The target is the sulfurtransferase TusA from Alphaproteobacteria.

Target sequence: MDEEVTILDATDLRCPLPVLRARKTLKDLPSGKFLDVFATDEAAPADFAAFCEETGHRLVKIAQNGKIYTIRLRRK

Starting binder sequence: GLRFTVRYNHRRRRYEIEGPQLDGRFRAHVSLEGSTLRVLFVDRRDNDLRASLTARVIDKSLPSRGTIWILDEDSDDDEIILEDAIVRFRNQ

Predicted structure:
């Protein structure tokens, strides 16, 4: 089976909902696995940076296409 | 609603938050960007996020209204308790 990156669609959710949903998803992932979050709230990059800093998950990458952020996290 | 006090700690160069419902169990990450105050409350024992507070701060001399999302620590279902919050800024 091909390895897949878990995806969370958090578009149109406002702070803090994208981070809360990501927290739930990450708890179900094995250590070291990736989660890609799609978000549209302009606060999302800063929210995820603070979340990772405080919890120990890794913020791998933030990309933006139009109003949609793609935020890759790695489960601690 | 839940009541919190925010102070700027000049030695540490950051905002800090206090409230009667907080004990030594939690660490808080506080940011104020523009008019938006955001606080993450993290359990010191496992670094798990347990609550998030947001408030719109128009005038630091007046109480600010916000919302706190509290994760139910007795459930793995991400049951979220929403509470109103009142935030005051204090000089310190």
């Amino acid at each position: 089976m091909d390895e897949e990156v878990t995806i969370l669609d958090a578009t149109d959710l406002r702070c803090p909902l994208p981070v809360l949903r990501a927290r739930k998803t990450l708890k179900d992932l094995p250590s070291g696995k990736f989660l890609d979050v799609f978000a549209t709230d302009e606060a999302a990059p800063a929210d995820f940076a603070a979340f990772c800093e405080e919890t120990g998950h890794r913020l791998v990458k933030i990309a933006q296409n139009g109003k949609i952020y793609t935020i890759r996290l790695r489960r601690k | 609603g839940l009541r919190f006090t925010v102070r700027y700690n000049h030695r540490r160069r950051r905002y800090e938050i206090e409230g009667p419902q907080l004990d030594g169990r939690f660490r808080a990450h506080v940011s104020l960007e523009g008019s938006t105050l955001r606080v993450l409350f993290v359990d010191r024992r496992d670094n798990d996020l347990r609550a998030s507070l947001t408030a719109r701060v128009i005038d630091k001399s007046l109480p600010s209204r916000g919302t706190i999302w509290i994760l139910d620590e007795d459930s793995d279902d991400d049951e979220i308790i929403l509470e109103d919050a009142i935030v005051r800024f204090r000089n310190q």

Every structure and effect on binding described here is a computer prediction, not a measurement.

Q: How does H29L+L49V compare with the starting design?

A: It underperforms in silico and is dropped. Binder His29 hydrogen-bonds to target Glu54, which leucine's side chain cannot do, and binder Leu49 rests against target Arg23 and Phe51, where valine has less reach. Either loss could matter, but the variant cannot be placed reliably on the target.

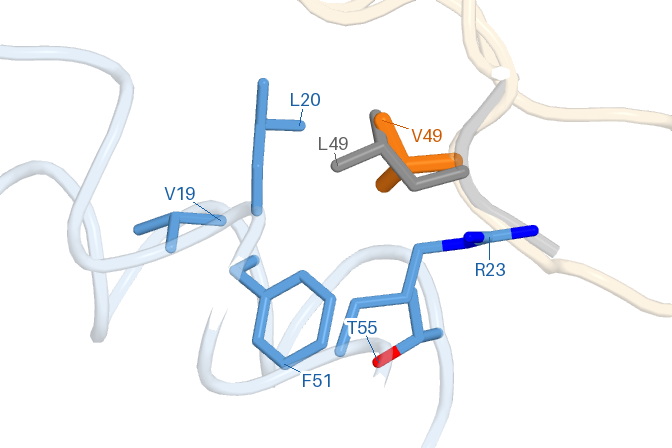
L49V overlaid on the earlier pose, with the old side chain gray, the new one orange and target residues, including Arg23 and Phe51, blue. In every panel, a dashed line is a polar contact in that particular model; the text counts only contacts that most of the models share.

Q: What does D46L+N47L do?

A: This pair underperforms the start in silico. Originally, binder Asp46 makes a backbone hydrogen bond with target Lys76, and binder Asn47 lies against target Thr55. Two leucines may suit this loop-to-strand junction poorly, though the modelled complex is too uncertain to tell.

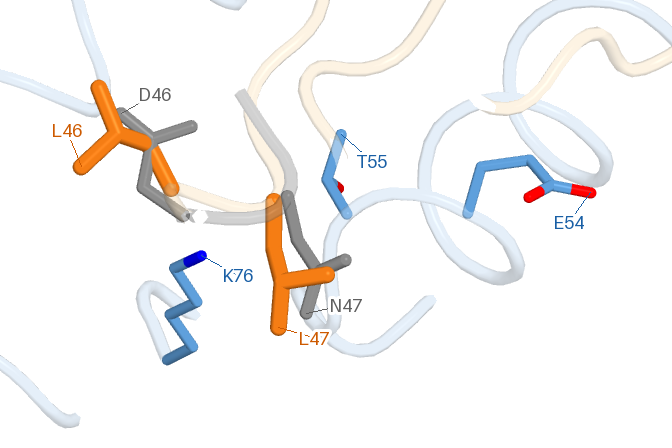
D46L+N47L overlaid on the earlier pose, near target Glu54, Thr55 and Lys76.

Q: How does D48L+D78E fare?

A: In silico it underperforms, so the start stays. Binder Asp48 and Asp78 both form salt bridges with target Arg23. Leucine removes one negative charge and glutamate moves the other, plausibly disturbing that pairing, but no dependable pose shows the new contacts.

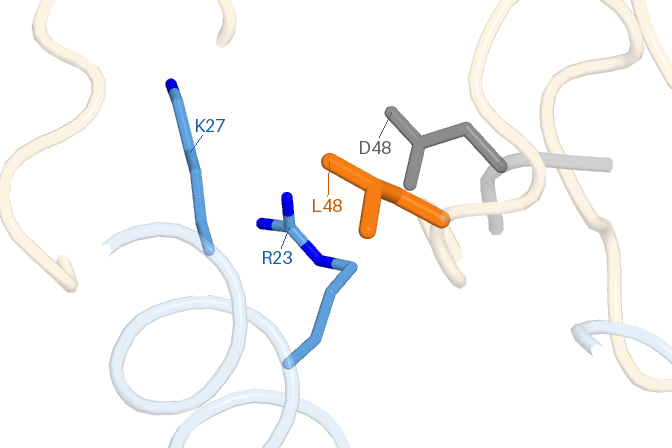
D48L beside target Arg23 and Lys27.

Q: What happens with H29N+D46S?

A: The variant ties with the start in silico and is not kept. Binder Asn29 retains the hydrogen bond to target Glu54 while losing contact with target Ala50, and binder Ser46 only grazes target Lys76. The backbone bond to that lysine therefore seems dispensable.

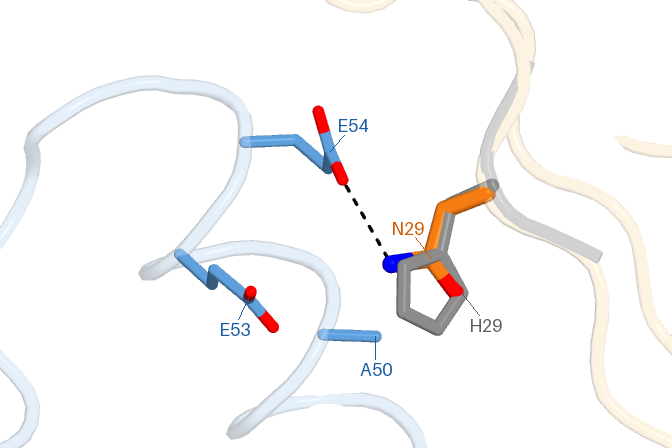
H29N beside target Ala50, Glu53 and Glu54.

Q: Where does D48N+I80T land?

A: It underperforms the starting design in silico. Asparagine is about the size of binder Asp48 but lacks the charge for its salt bridge to target Arg23, while binder Ile80 only brushes target Leu20 to begin with. Lost charge is the likelier cause, although the mutations are not separated and the variant's placement is uncertain.

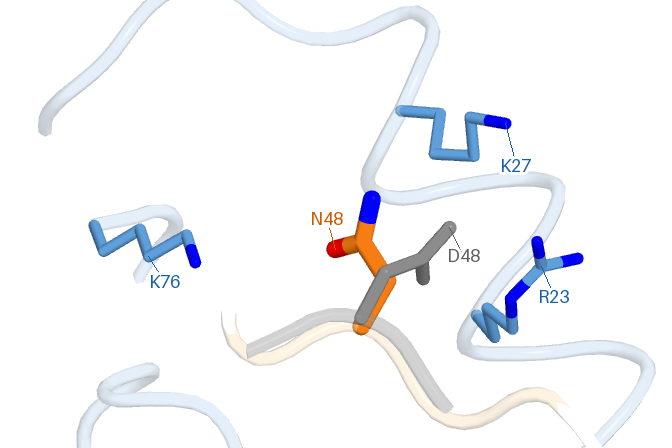
D48N overlaid on the earlier pose, near target Arg23, Lys27 and Lys76.

Q: What is the effect of R38K+L49D?

A: The result underperforms in silico, leaving the start in place. Binder Arg38 touches target Cys15 and pairs with target Asp47; lysine keeps the charge but changes its geometry. Aspartate at binder position 49 would put a charge where leucine meets target Phe51. Both could hurt, and there is no trustworthy pose to distinguish them.

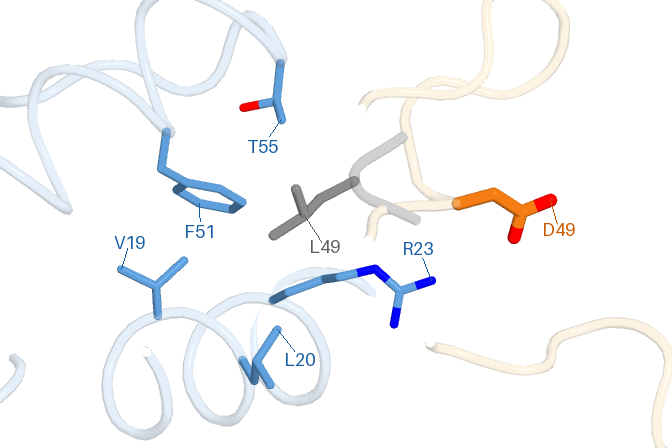
L49D overlaid on the earlier pose, near target Val19, Leu20, Arg23 and Phe51.

Q: How does D48E+S52F compare?

A: It outperforms the start in silico by a wide margin and becomes the best design so far. Where binder Ser52 touched only target Pro16, Phe52 covers target Cys15, Pro16 and Val19. Binder Glu48 stays acidic but moves its salt bridge from target Arg23 to Lys76. Burying a nonpolar patch under an aromatic ring is a plausible explanation, though this step does not isolate it.

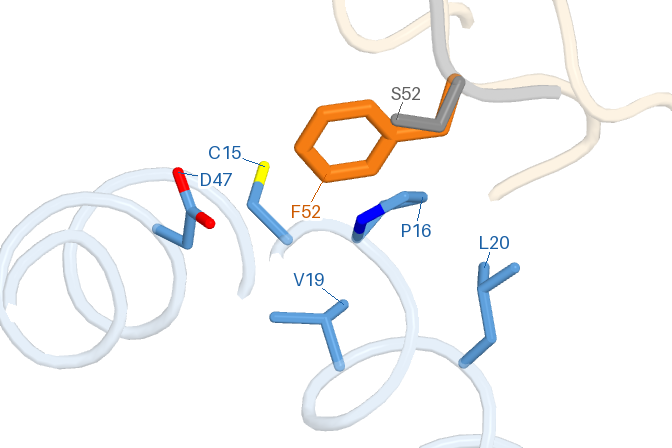
S52F among target Cys15, Pro16, Val19, Leu20 and Asp47.

Q: What follows from adding H29R+T54V?

A: The new variant outperforms the best design so far in silico, and both mutations carry forward. Binder Arg29 keeps histidine's contacts with target Ala50 and Glu54 and forms salt bridges to target Glu53 and Glu54. Binder Thr54 hardly reached target Cys15, whereas Val54 sits against target Pro16. Matched charges and added nonpolar contact may both help, even as binder Val42 loses touch with target Glu54.

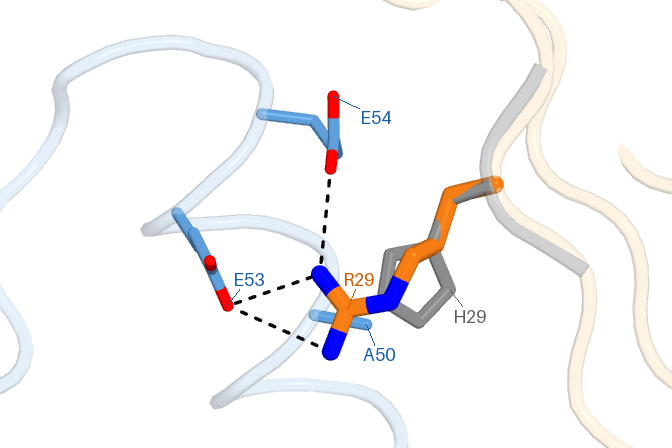
H29R beside target Ala50, Glu53 and Glu54.

Q: What does D46E+W69I do?

A: It underperforms heavily in silico and is discarded. Binder Trp69 spans target Pro16 and Leu20, but Ile69 reaches only the proline. Binder Glu46 loses the backbone bond to target Lys76. Since that loss was tolerated in the D46S variant, reduced coverage of target Leu20 is the stronger suspect.

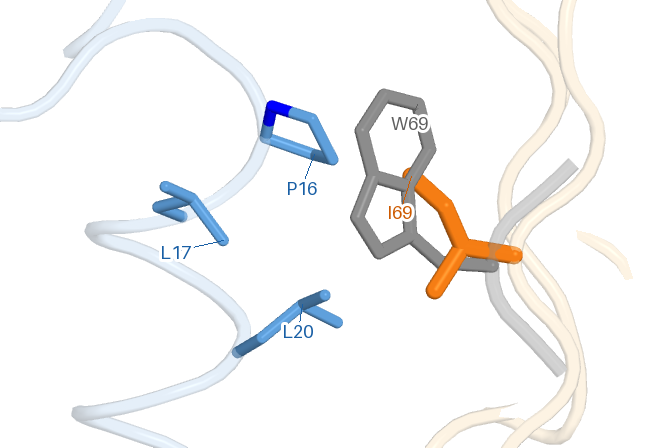
W69I beside target Pro16, Leu17 and Leu20.

Q: How does L40I+L71A fare?

A: In silico it is about level with the best design so far, which stays. Binder Ile40 keeps leucine's contact with target Ala50 but not Phe51. Binder Leu71 lay against target Leu20 and Arg23, while Ala71 scarcely meets the arginine. These positions appear to tolerate some loss of nonpolar contact.

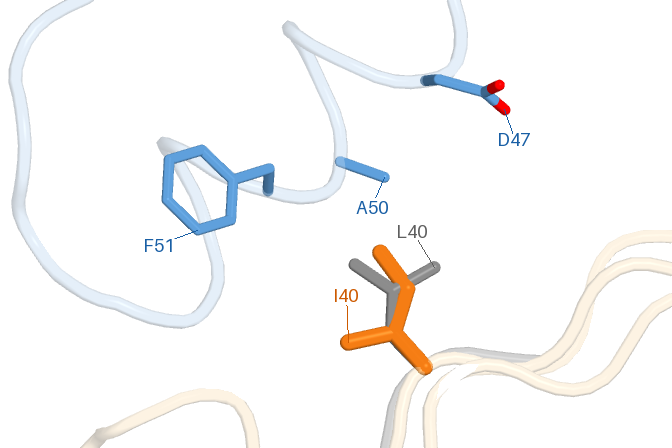
L40I beside target Asp47, Ala50 and Phe51.

Q: What happens with L71D+D78Y?

A: This pair underperforms by a large margin in silico and is dropped. Aspartate puts a charge where binder Leu71 meets target Leu20 and Arg23, and tyrosine adds bulk where binder Asp78, in this design, just skims target Lys24. With alanine tolerated at position 71, the added charge or the tyrosine seems more at fault than lost contact, but no reliable pose emerges.

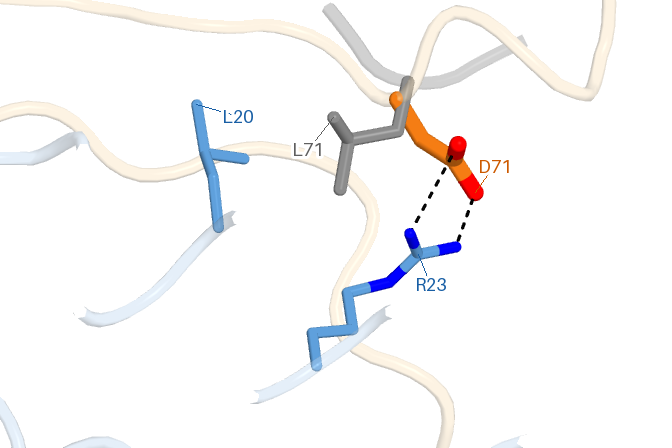
L71D beside target Leu20 and Arg23.

Q: Where does E48Q+R50D land?

A: It underperforms in silico, and neither mutation is kept. Binder Gln48 gives up the salt bridge to target Lys76. Replacing binder Arg50 removes a positive charge near target Arg23, which looks helpful, yet Asp50 and Gln48 make only glancing contact with that arginine. Losing the acid at position 48 may outweigh any relief from repulsion.

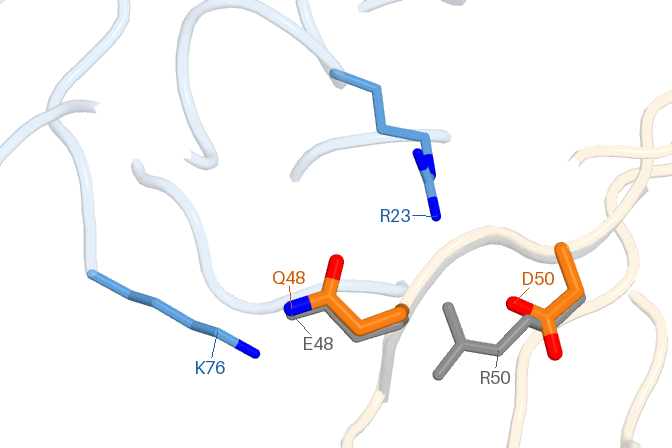
E48Q+R50D near target Arg23 and Lys76.

Q: What is the effect of S31I+E48D?

A: In silico, this variant outperforms the best design so far and takes its place. Binder Ser31 had no consistent target contact, whereas Ile31 rests on target Ala50. Back as aspartate, binder residue 48 trades target Lys76 for salt bridges with target Arg23 and Lys27. Binder Arg38, Phe52 and Val54 also gain contacts with target Ala43, Asp47 and Cys15, respectively. Either mutation could underlie this apparently closer fit.

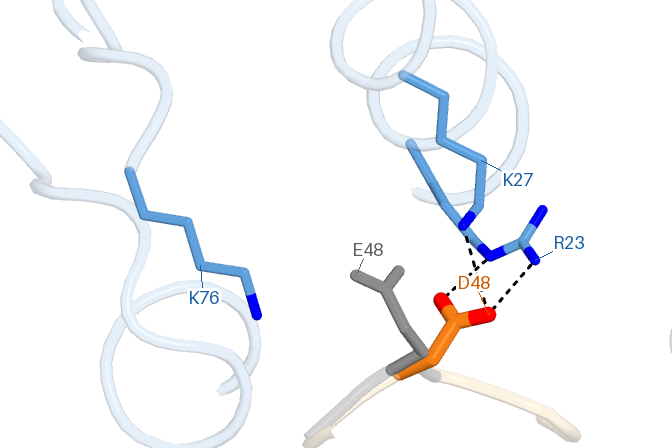
E48D near target Arg23, Lys27 and Lys76.

Q: How does L71I+I81Y compare?

A: It performs about the same in silico and is not adopted. Binder Ile71 leans on target Arg23 as leucine did, and binder position 81 has no lasting target contact with either side chain. The largely unchanged contacts fit the outcome.

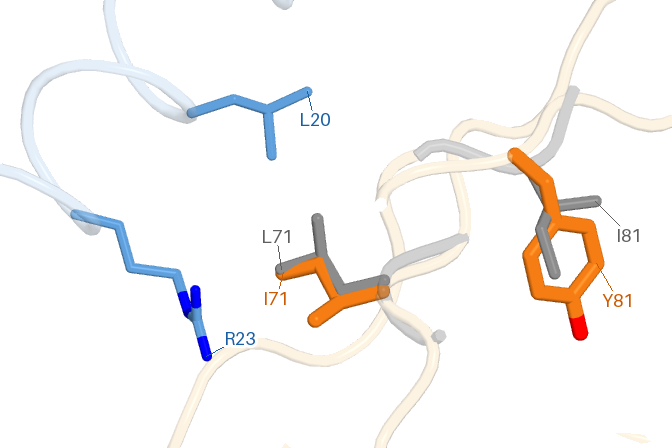
L71I+I81Y shown with target Leu20 and Arg23.

Q: What does H10R+W69H do?

A: The result is roughly a tie in silico, so the best design so far stands. Binder position 10 makes no steady contact with the target before or after. Binder His69 covers target Pro16 and Leu20 as tryptophan does, suggesting that a smaller flat ring can span a surface that branched isoleucine does not.

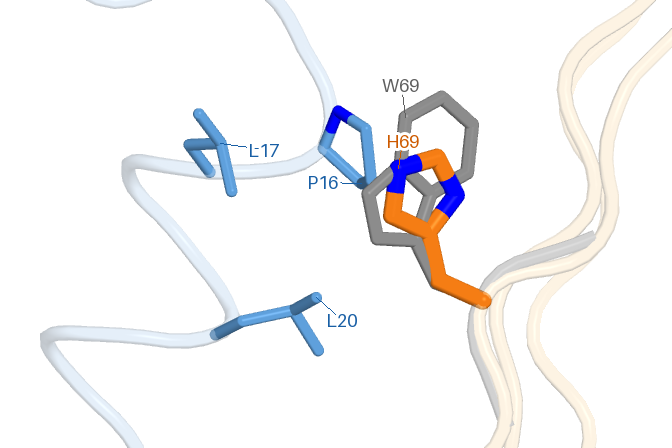
W69H beside target Pro16, Leu17 and Leu20.

Q: How does R27Y+R50E fare?

A: It strongly underperforms in silico and is rejected. Binder Arg27 holds target Glu54 through a salt bridge and a hydrogen bond to its backbone, while Tyr27 merely lies against it. Binder Glu50, replacing the arginine near target Arg23, finds no steady partner. The pose shifts, separating binder Arg29 from target Ala50 and breaking the bridge from binder Asp78 to target Arg23. Arg27 may be an anchor, though R50E could share the blame.

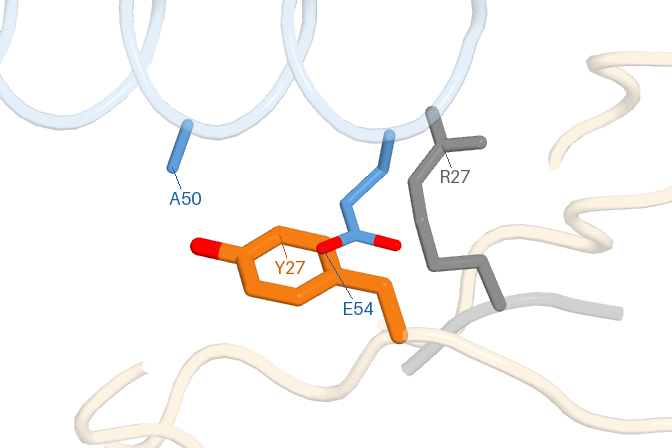
R27Y near target Ala50 and Glu54, with the old binder overlaid on the new pose.

The best design overall comes from the S31I+E48D step. It differs from the start by H29R+S31I+S52F+T54V, far outperforms it in silico and has a confidently predicted interface.

Final binder sequence: GLRFTVRYNHRRRRYEIEGPQLDGRFRARVILEGSTLRVLFVDRRDNDLRAFLVARVIDKSLPSRGTIWILDEDSDDDEIILEDAIVRFRNQ

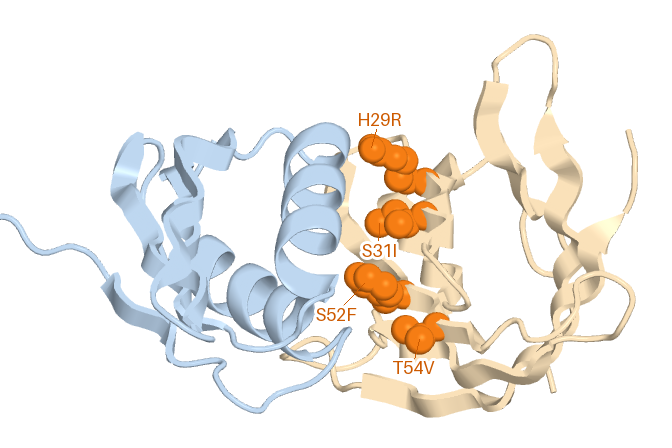
The final complex, with the target pale blue, the binder pale orange and side chains that differ from the start as orange spheres.

The predictions favor a binder whose strands cover the target's nonpolar surface and match the charges around it. The target patch of Cys15, Pro16, Val19 and Leu20 suits binder Phe52, Val54 and a ring at position 69, either tryptophan or histidine. Target Ala50 and Phe51 suit aliphatic side chains such as binder Ile31, Leu40 and Leu49. Arginines at binder positions 27, 29 and 38 complement the target's acidic Asp47, Glu53 and Glu54. Binder position 48 favors an acid, with aspartate reaching target Arg23 and Lys27, supported by binder Asp78 at the same arginine.

Because the mutations come in pairs, the cautions are inferences too. For predicted binding, avoid neutralizing binder position 48, replacing binder Arg27, shortening or charging binder Leu49, losing the ring at binder position 69, or putting an acid at binder position 71. Acids at binder position 50 appear only in underperforming variants and form no salt bridge with target Arg23, so a nearby opposite charge is not enough reason to place one there.